# A nanobody against a bacterial NTF2 fold protein

The target is a bacterial NTF2 fold domain-containing protein, possibly one domain of it: MNLSHREPSLFSKTAWAVVFALLFSSVAIAEHSYTPPQGFVPDERTAISVAEAILTPIYGSNKIRSERPFKAMLKGDVWVVSGSLPRGWGGGVAVIELRKDDGRVLRVSHGK

The starting binder is a nanobody of 112 residues: EVQLVESGGGLVQAGGSLRLSCVASGITVRINVLAWYRQPPGNERDWVATILGRRIYYADSVKGRFTVSRDNAKNTLYLQMNSLEPEDTATYYCWDFRRRIWGQGTLVTVSS

Modelled complex:
């Protein structure tokens, strides 16, 4: 089951969804759920790279490039990755929150 | 030394299926964030899917048709492509987010 904050339409350009692609009982196969000691998103560079990949199809490559450089801040177990305002711009920037350990997308927004 | 080697590309008729492989060395597929990208002839490289632990994120254009999986024993990432369309024609690349390394690519041609 695709678990998203809102069910995406089949042909929508709206937000990604965590696709629960009808997982078989993967819990019945023990130990395949190993998490690396530093998590799947261990550092700022990885967080930014993953963030840009996810955000690009949502907001368009031109928009995401225009909001570079992206910056990542670790708040607890969550990477908060946000773009920069282009010079002279009054609008918002893309923000994505990724869990460090397993890479779960917790929130995506483009403020303003 | 880190390498990603893609294979499984070829010529297939529309509606057909292919499975691509990305064999990794120097990194462990199980614990790294990897992606499939594709580059249609004469176009930019487009994101297809990212595997991040047990989570898989897909571009809207391939959802329901493409499936990412991995075989940890063979240190291999797979892309199962079903219901192929001419628009899927591209060179497909495996990407490691942490080391920012591409494979050499494997060409998929989908004919009408």
């Amino acid at each position: 089951m695709n678990l998203s904050h809102r069910e995406p339409s089949l042909f929508s350009k709206t937000a990604w969804a965590v696709v629960f692609a009808l997982l078989f009982s993967s819990v019945a196969i023990a130990e395949h759920s190993y998490t690396p000691p530093q998590g799947f998103v261990p550092d700022e560079r990885t967080a930014i790279s993953v963030a840009e990949a996810i955000l690009t199809p949502i907001y368009g490559s031109n928009k995401i490039r225009s909001e570079r450089p992206f910056k990542a801040m670790l708040k607890g177990d969550v990477w908060v990755v946000s773009g920069s305002l282009p010079r002279g711009w009054g609008g918002g920037v893309a923000v994505i929150e990724l869990r460090k350990d397993d890479g779960r997308v917790l929130r995506v927004s483009h403020g303003k | 030394e880190v390498q990603l080697v893609e294979s499984g590309g070829g010529l297939v008729q529309a509606g057909g299926s292919l499975r691509l492989s990305c064999v990794a060395s120097g990194i462990t597929v199980r614990i790294n964030v990897l992606a499939w990208y594709r580059q249609p002839p004469g176009n930019e490289r487009d994101w297809v899917a990212t595997i991040l632990g047990r989570r898989i994120y897909y571009a809207d254009s391939v959802k329901g048709r493409f499936t990412v999986s991995r075989d940890n024993a063979k240190n291999t990432l797979y892309l199962q492509m079903n219901s192929l369309e001419p628009e899927d024609t591209a060179t497909y690349y495996c990407w490691d987010f942490r080391r920012r390394i591409w494979g050499q690519g494997t060409l998929v041609t989908v004919s009408s």

Residues are numbered sequentially along each chain, without an antibody numbering scheme. All structures and binding effects described here are predicted, not measured.

The site spans a helical stretch of the target, including Arg45, Ser49, Ala53 and Pro57, and loops carrying Tyr34, Pro36, Phe40 and Asp102 through Val105. The nanobody's CDR1 and CDR2 face the loops, while CDR3 and part of the framework meet the helical surface. Each mutant is compared with the baseline, the best design so far, which at first is the starting sequence.

## Beside the target's Phe40

Mutating the binder's asparagine 32 to leucine, in CDR1, is disfavored by the calculation. Asn32 only grazes the target's Phe40. Leucine might seem a natural partner for that ring, but the mutant has no reliably predicted pose, so there are no new contacts to interpret.

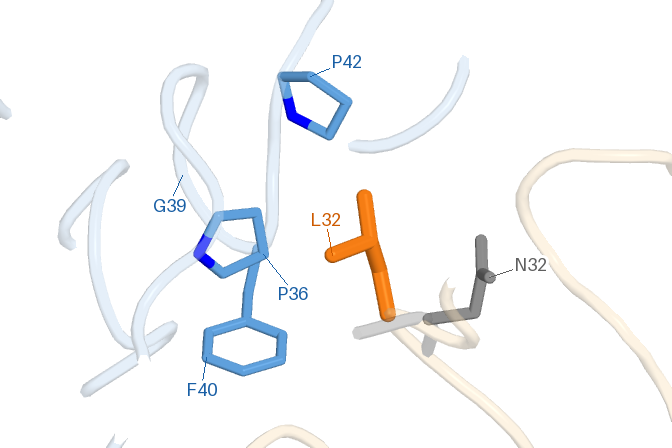
Asparagine 32 to leucine, laid onto the earlier pose near the target's Pro36, Phe40 and Pro42, with the old side chain gray, the new one orange and target residues blue. Dashes in these pictures mark polar contacts in a single prediction; only those that persist from model to model count as bonds in the text.

In CDR2, leucine 52 to lysine comes out behind in the prediction. The binder's Leu52 rests against the target's Phe40, Asp102 and Gly103. A lysine could in principle pair with the aspartate, yet no dependable pose emerges. A flexible, charged chain may be a poor substitute for leucine's compact hydrophobic shape.

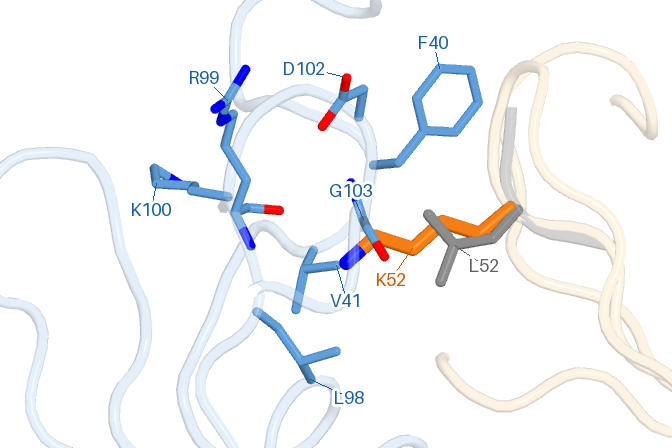
Leucine 52 to lysine, laid onto the earlier pose, with the target's Phe40, Val41, Asp102 and Gly103.

Next door, glycine 53 to methionine is expected to reduce affinity. The binder's Gly53 sits at the edge of contact with the target's Phe40, and the mutant's placement is uncertain. Glycine needs little room and permits unusual backbone angles, either of which could matter here.

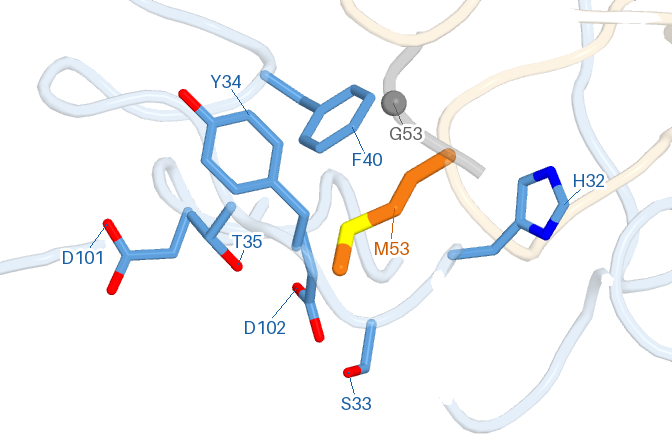
Glycine 53 to methionine, with the target's Tyr34, Phe40 and Asp102.

The calculation disfavors leucine 52 to phenylalanine. The side chain stays hydrophobic, but leucine's fit against the target's Phe40, Asp102 and Gly103 gives way to an unresolved pose. Together with the lysine result, this suggests that size and shape matter at this position.

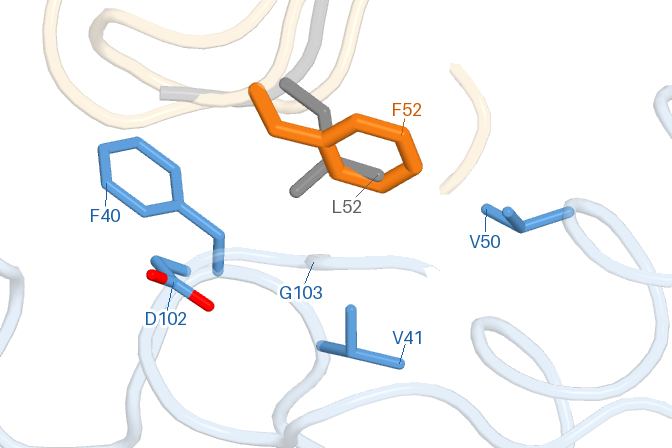
Leucine 52 to phenylalanine, with the target's Phe40, Val41, Asp102 and Gly103.

Glycine 53 to phenylalanine also falls behind in the prediction. Glycine's light touch on the target's Phe40 does not become a credible ring-to-ring contact, because the complex cannot be placed with confidence. The starting sequence remains the baseline.

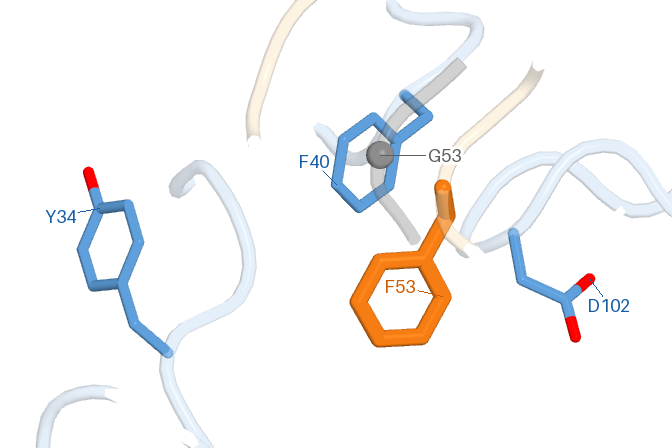
Glycine 53 to phenylalanine, with the target's Tyr34, Phe40 and Asp102.

## Along the target's loops

Changing arginine 55 to phenylalanine, in CDR2, is expected to enhance affinity. The binder's Arg55 forms a salt bridge with the target's Asp102, but it also presses against the target's Arg104, another positive charge. Phe55 lies across Asp102, Gly103 and Arg104, and the pose shifts. Removing the repulsion and offering a flat packing surface plausibly outweighs the lost salt bridge. This mutant becomes the baseline.

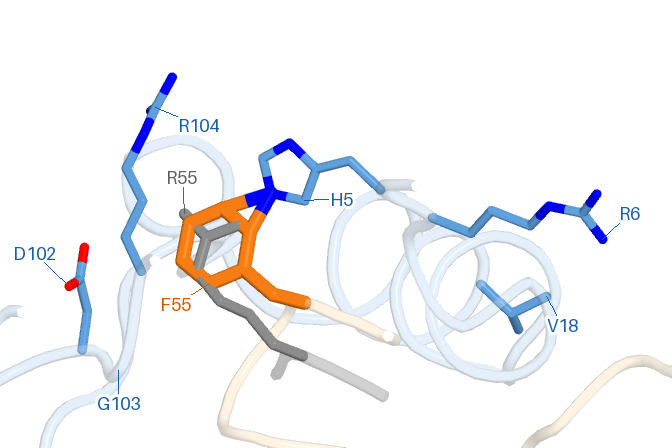
Arginine 55 to phenylalanine, with the target's Asp102, Gly103 and Arg104.

Isoleucine 31 to methionine, in CDR1, comes out ahead in the prediction. The binder's Ile31 contacts the target's Tyr34 and Pro36, whereas Met31 holds only Pro36 in this model. An unbranched chain may settle more easily against the proline, though the contacts alone do not explain the gain. Met31 is carried forward.

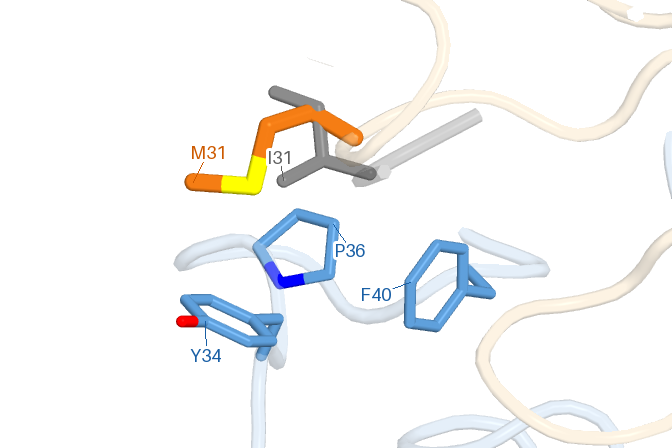
Isoleucine 31 to methionine, with the target's Tyr34, Pro36 and Phe40.

With isoleucine 56 to tyrosine, in CDR2, predicted affinity is about the same. Neither side chain makes lasting contact with the target. The binder's Ala59 gains packing against the target's Pro57, without evident benefit, and the baseline keeps Ile56.

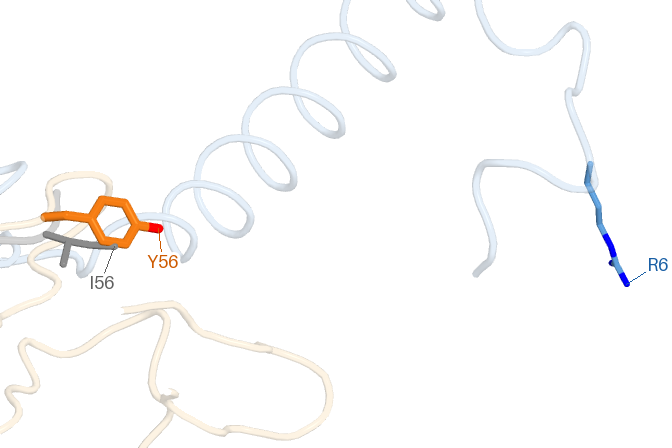
Isoleucine 56 to tyrosine, with the target's Arg6.

Arginine 30 to asparagine, in CDR1, is roughly neutral in the calculation. Both residues lean on the target's Tyr34, so that contact appears to need neither arginine's length nor its charge. The mutation is not kept.

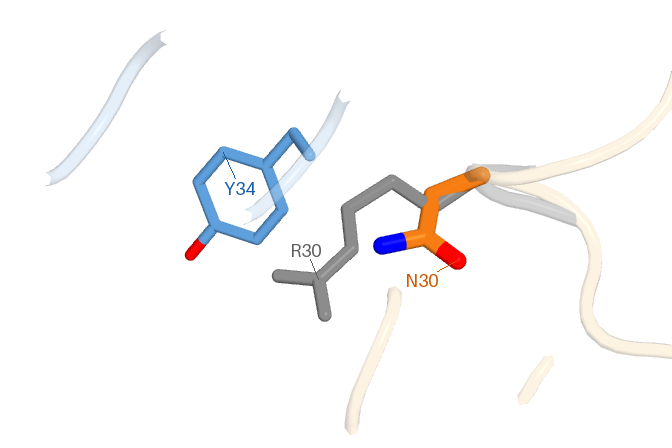
Arginine 30 to asparagine, with the target's Tyr34.

## Arginines across the binding face

In CDR3, arginine 100 to aspartate is strongly disfavored by the calculation. The binder's Arg100 lies close to the target's Arg45, so reversing its charge looks attractive on paper. But Arg100 also packs against Arg45 and hydrogen-bonds to the target's Ser49, while Asp100 maintains no contact at all. Aspartate is probably too short to replace those interactions.

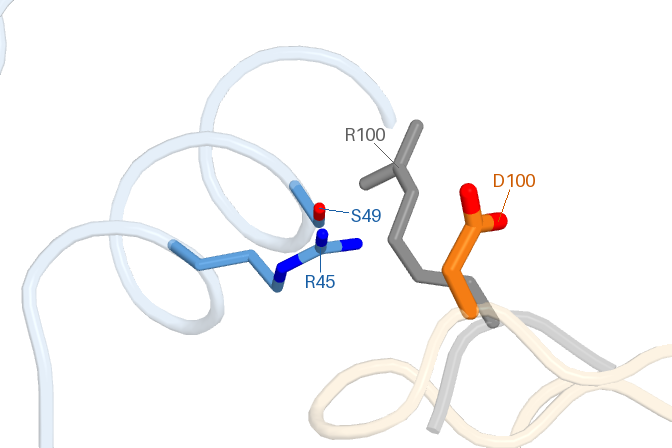
Arginine 100 to aspartate, with the target's Arg45 and Ser49.

Arginine 54 to lysine, in CDR2, leaves the prediction essentially level. In this baseline, the binder's Arg54 sits near the like charge of the target's Arg104. Lys54 has no persistent target contact, and escaping that neighbor brings no clear advantage. Arg54 stays.

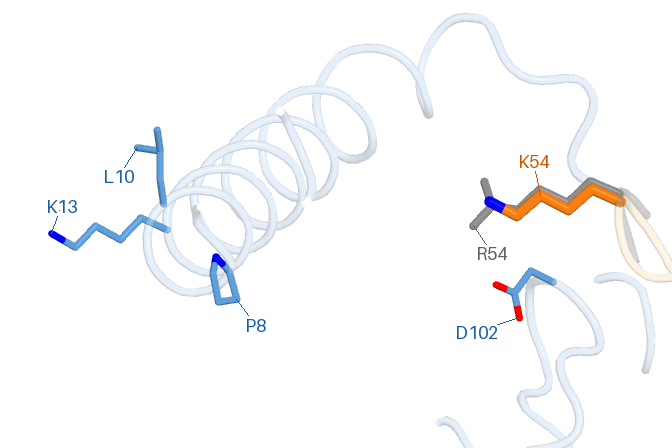
Arginine 54 to lysine, with the target's Pro8, Leu10, Lys13 and Asp102.

Little change in affinity is expected from arginine 30 to glutamine. Packing on the target's Tyr34 loosens to a brush with Tyr34 and Phe40. As with asparagine, the position seems tolerant, and the baseline is unchanged.

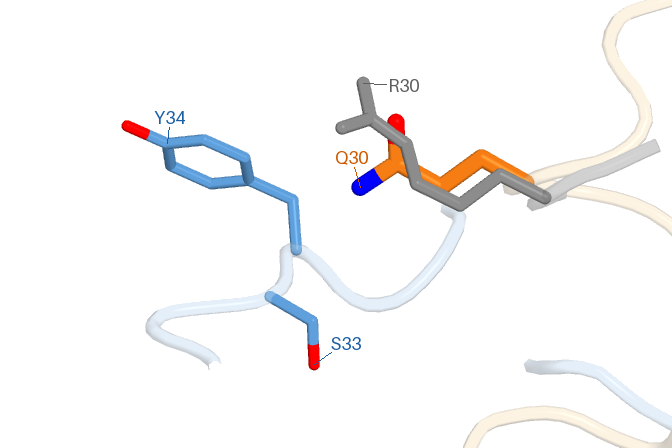
Arginine 30 to glutamine, with the target's Ser33 and Tyr34.

## Where CDR1 and CDR2 meet Phe40

The calculation favors asparagine 32 to alanine. Both side chains only skim the target's Phe40, so no new contact accounts for the result. Since leucine was disfavored here, albeit on an earlier baseline, one reading is that a small side chain lets the surrounding loop fit better. Ala32 joins the baseline.

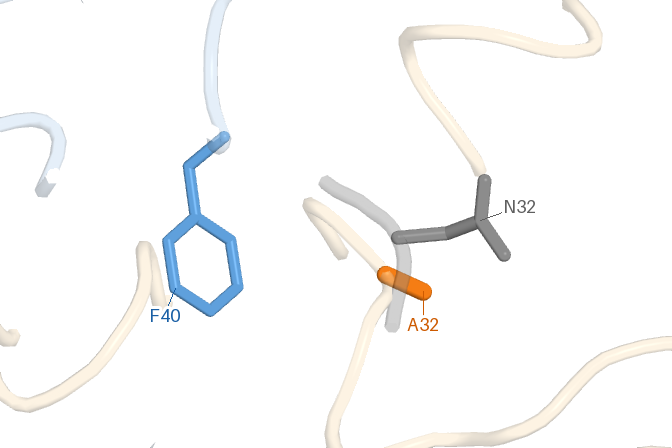
Asparagine 32 to alanine, with the target's Phe40.

Glycine 53 to threonine comes out far behind in the prediction. The binder's Gly53 only just reaches the target's Phe40 and Asp102. Thr53 packs against both and hydrogen-bonds to the Asp102 backbone, and the binder's Tyr57 gains contact with the target's Arg104. However, the binder's Leu52 loses its hold on the target's Phe40 and Val41. The added side chain seems to displace a more valuable neighbor. Methionine and phenylalanine were disfavored too, consistent with a position that has little room to spare.

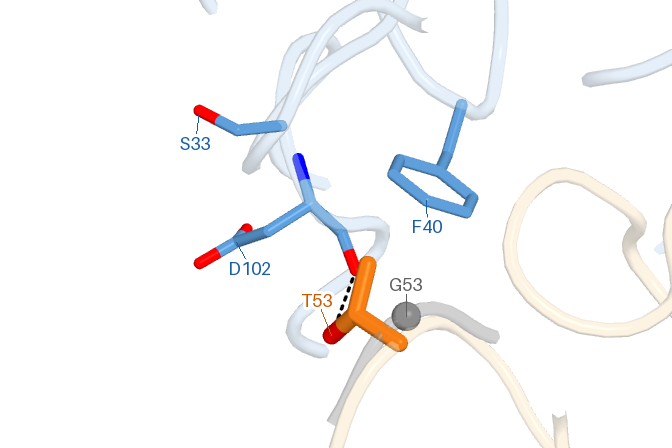
Glycine 53 to threonine, with the target's Ser33, Phe40 and Asp102.

## CDR3 and the helix around Ser49

Phenylalanine 97 to histidine is expected to enhance affinity. The binder's Phe97 covers the target's Ser49, Val50 and Ala53. His97 gives up Ala53 but keeps the other contacts and adds a hydrogen bond to Ser49. Elsewhere, the binder's Trp95 gains a hydrogen bond to Ser49, its Arg100 gains one to the target's Arg45 backbone, and its Phe55 packs against the target's Gly103. A smaller, polar ring probably suits the serine hydroxyl and lets its neighbors settle. This mutant is the new baseline.

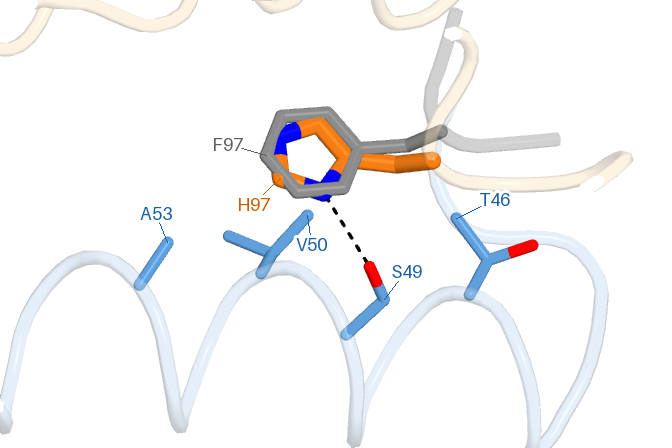
Phenylalanine 97 to histidine, with the target's Thr46, Ser49, Val50 and Ala53.

On this background, arginine 100 to aspartate is again expected to reduce affinity sharply. The binder's Arg100 packs along the target's Arg45 and hydrogen-bonds to its backbone, while Asp100 scarcely reaches it. The bond between the binder's Trp95 and the target's Ser49 disappears as well. Arginine's reach and hydrogen bonding appear to be worth more than the cost of the nearby like charge.

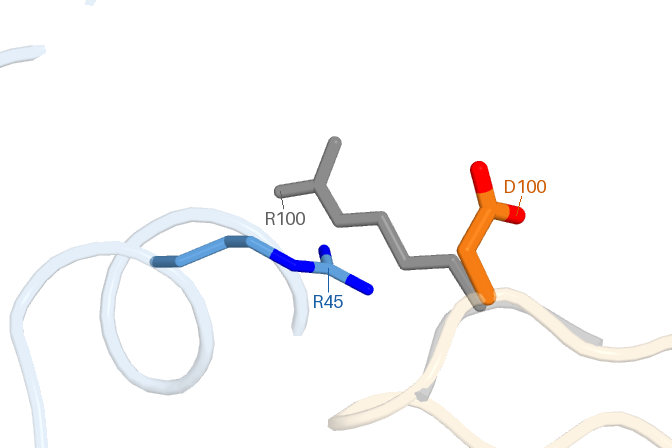
Arginine 100 to aspartate, with the old binder laid onto the new pose beside the target's Arg45.

## What this target wants

The best design carries Met31, Ala32, Phe55 and His97. It comes out far ahead of the start in the prediction, with a confidently modelled interface.

Its sequence is: EVQLVESGGGLVQAGGSLRLSCVASGITVRMAVLAWYRQPPGNERDWVATILGRFIYYADSVKGRFTVSRDNAKNTLYLQMNSLEPEDTATYYCWDHRRRIWGQGTLVTVSS

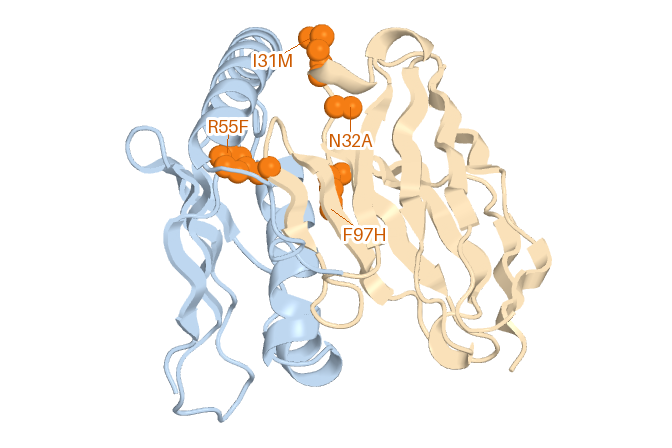
The whole final complex, with the target pale blue, the binder pale orange and side chains that differ from the start as orange spheres.

Against the target's loops, the predictions favor close, mostly uncharged packing. That means leucine at binder position 52 against Phe40, Val41 and Gly103, and phenylalanine at 55 across Asp102 through Arg104. Methionine suits 31, where it touches both Tyr34 and Pro36 in the final model. Beside Phe40, small residues do best: alanine at 32 and glycine at 53.

On the helix, the predictions favor side chains that both pack and hydrogen-bond. The binder's His97, joined by Trp95, engages the target's Ser49, and its long Arg100 reaches the backbone of the target's Arg45.

Other modelled contacts were never tested by mutation. The binder's Tyr57 packs on the target's Ile54 and Val105 and bonds to the backbone of Gly103 and Val105. Its Trp47 covers the target's Ala53, Ile54 and Pro57, its Arg98 rests on the target's Pro42 and Thr46, and its Glu44 pairs with the target's Arg65. Binder positions 30, 54 and 56 tolerate the substitutions tried, although Arg54 forms a salt bridge with the target's Asp102 in the final model.

The predictions argue against leucine at binder position 32, lysine or phenylalanine at 52, added bulk at 53 and aspartate at 100. Here, pairing opposite charges looks less useful than preserving a side chain's fit and the contacts of its neighbors.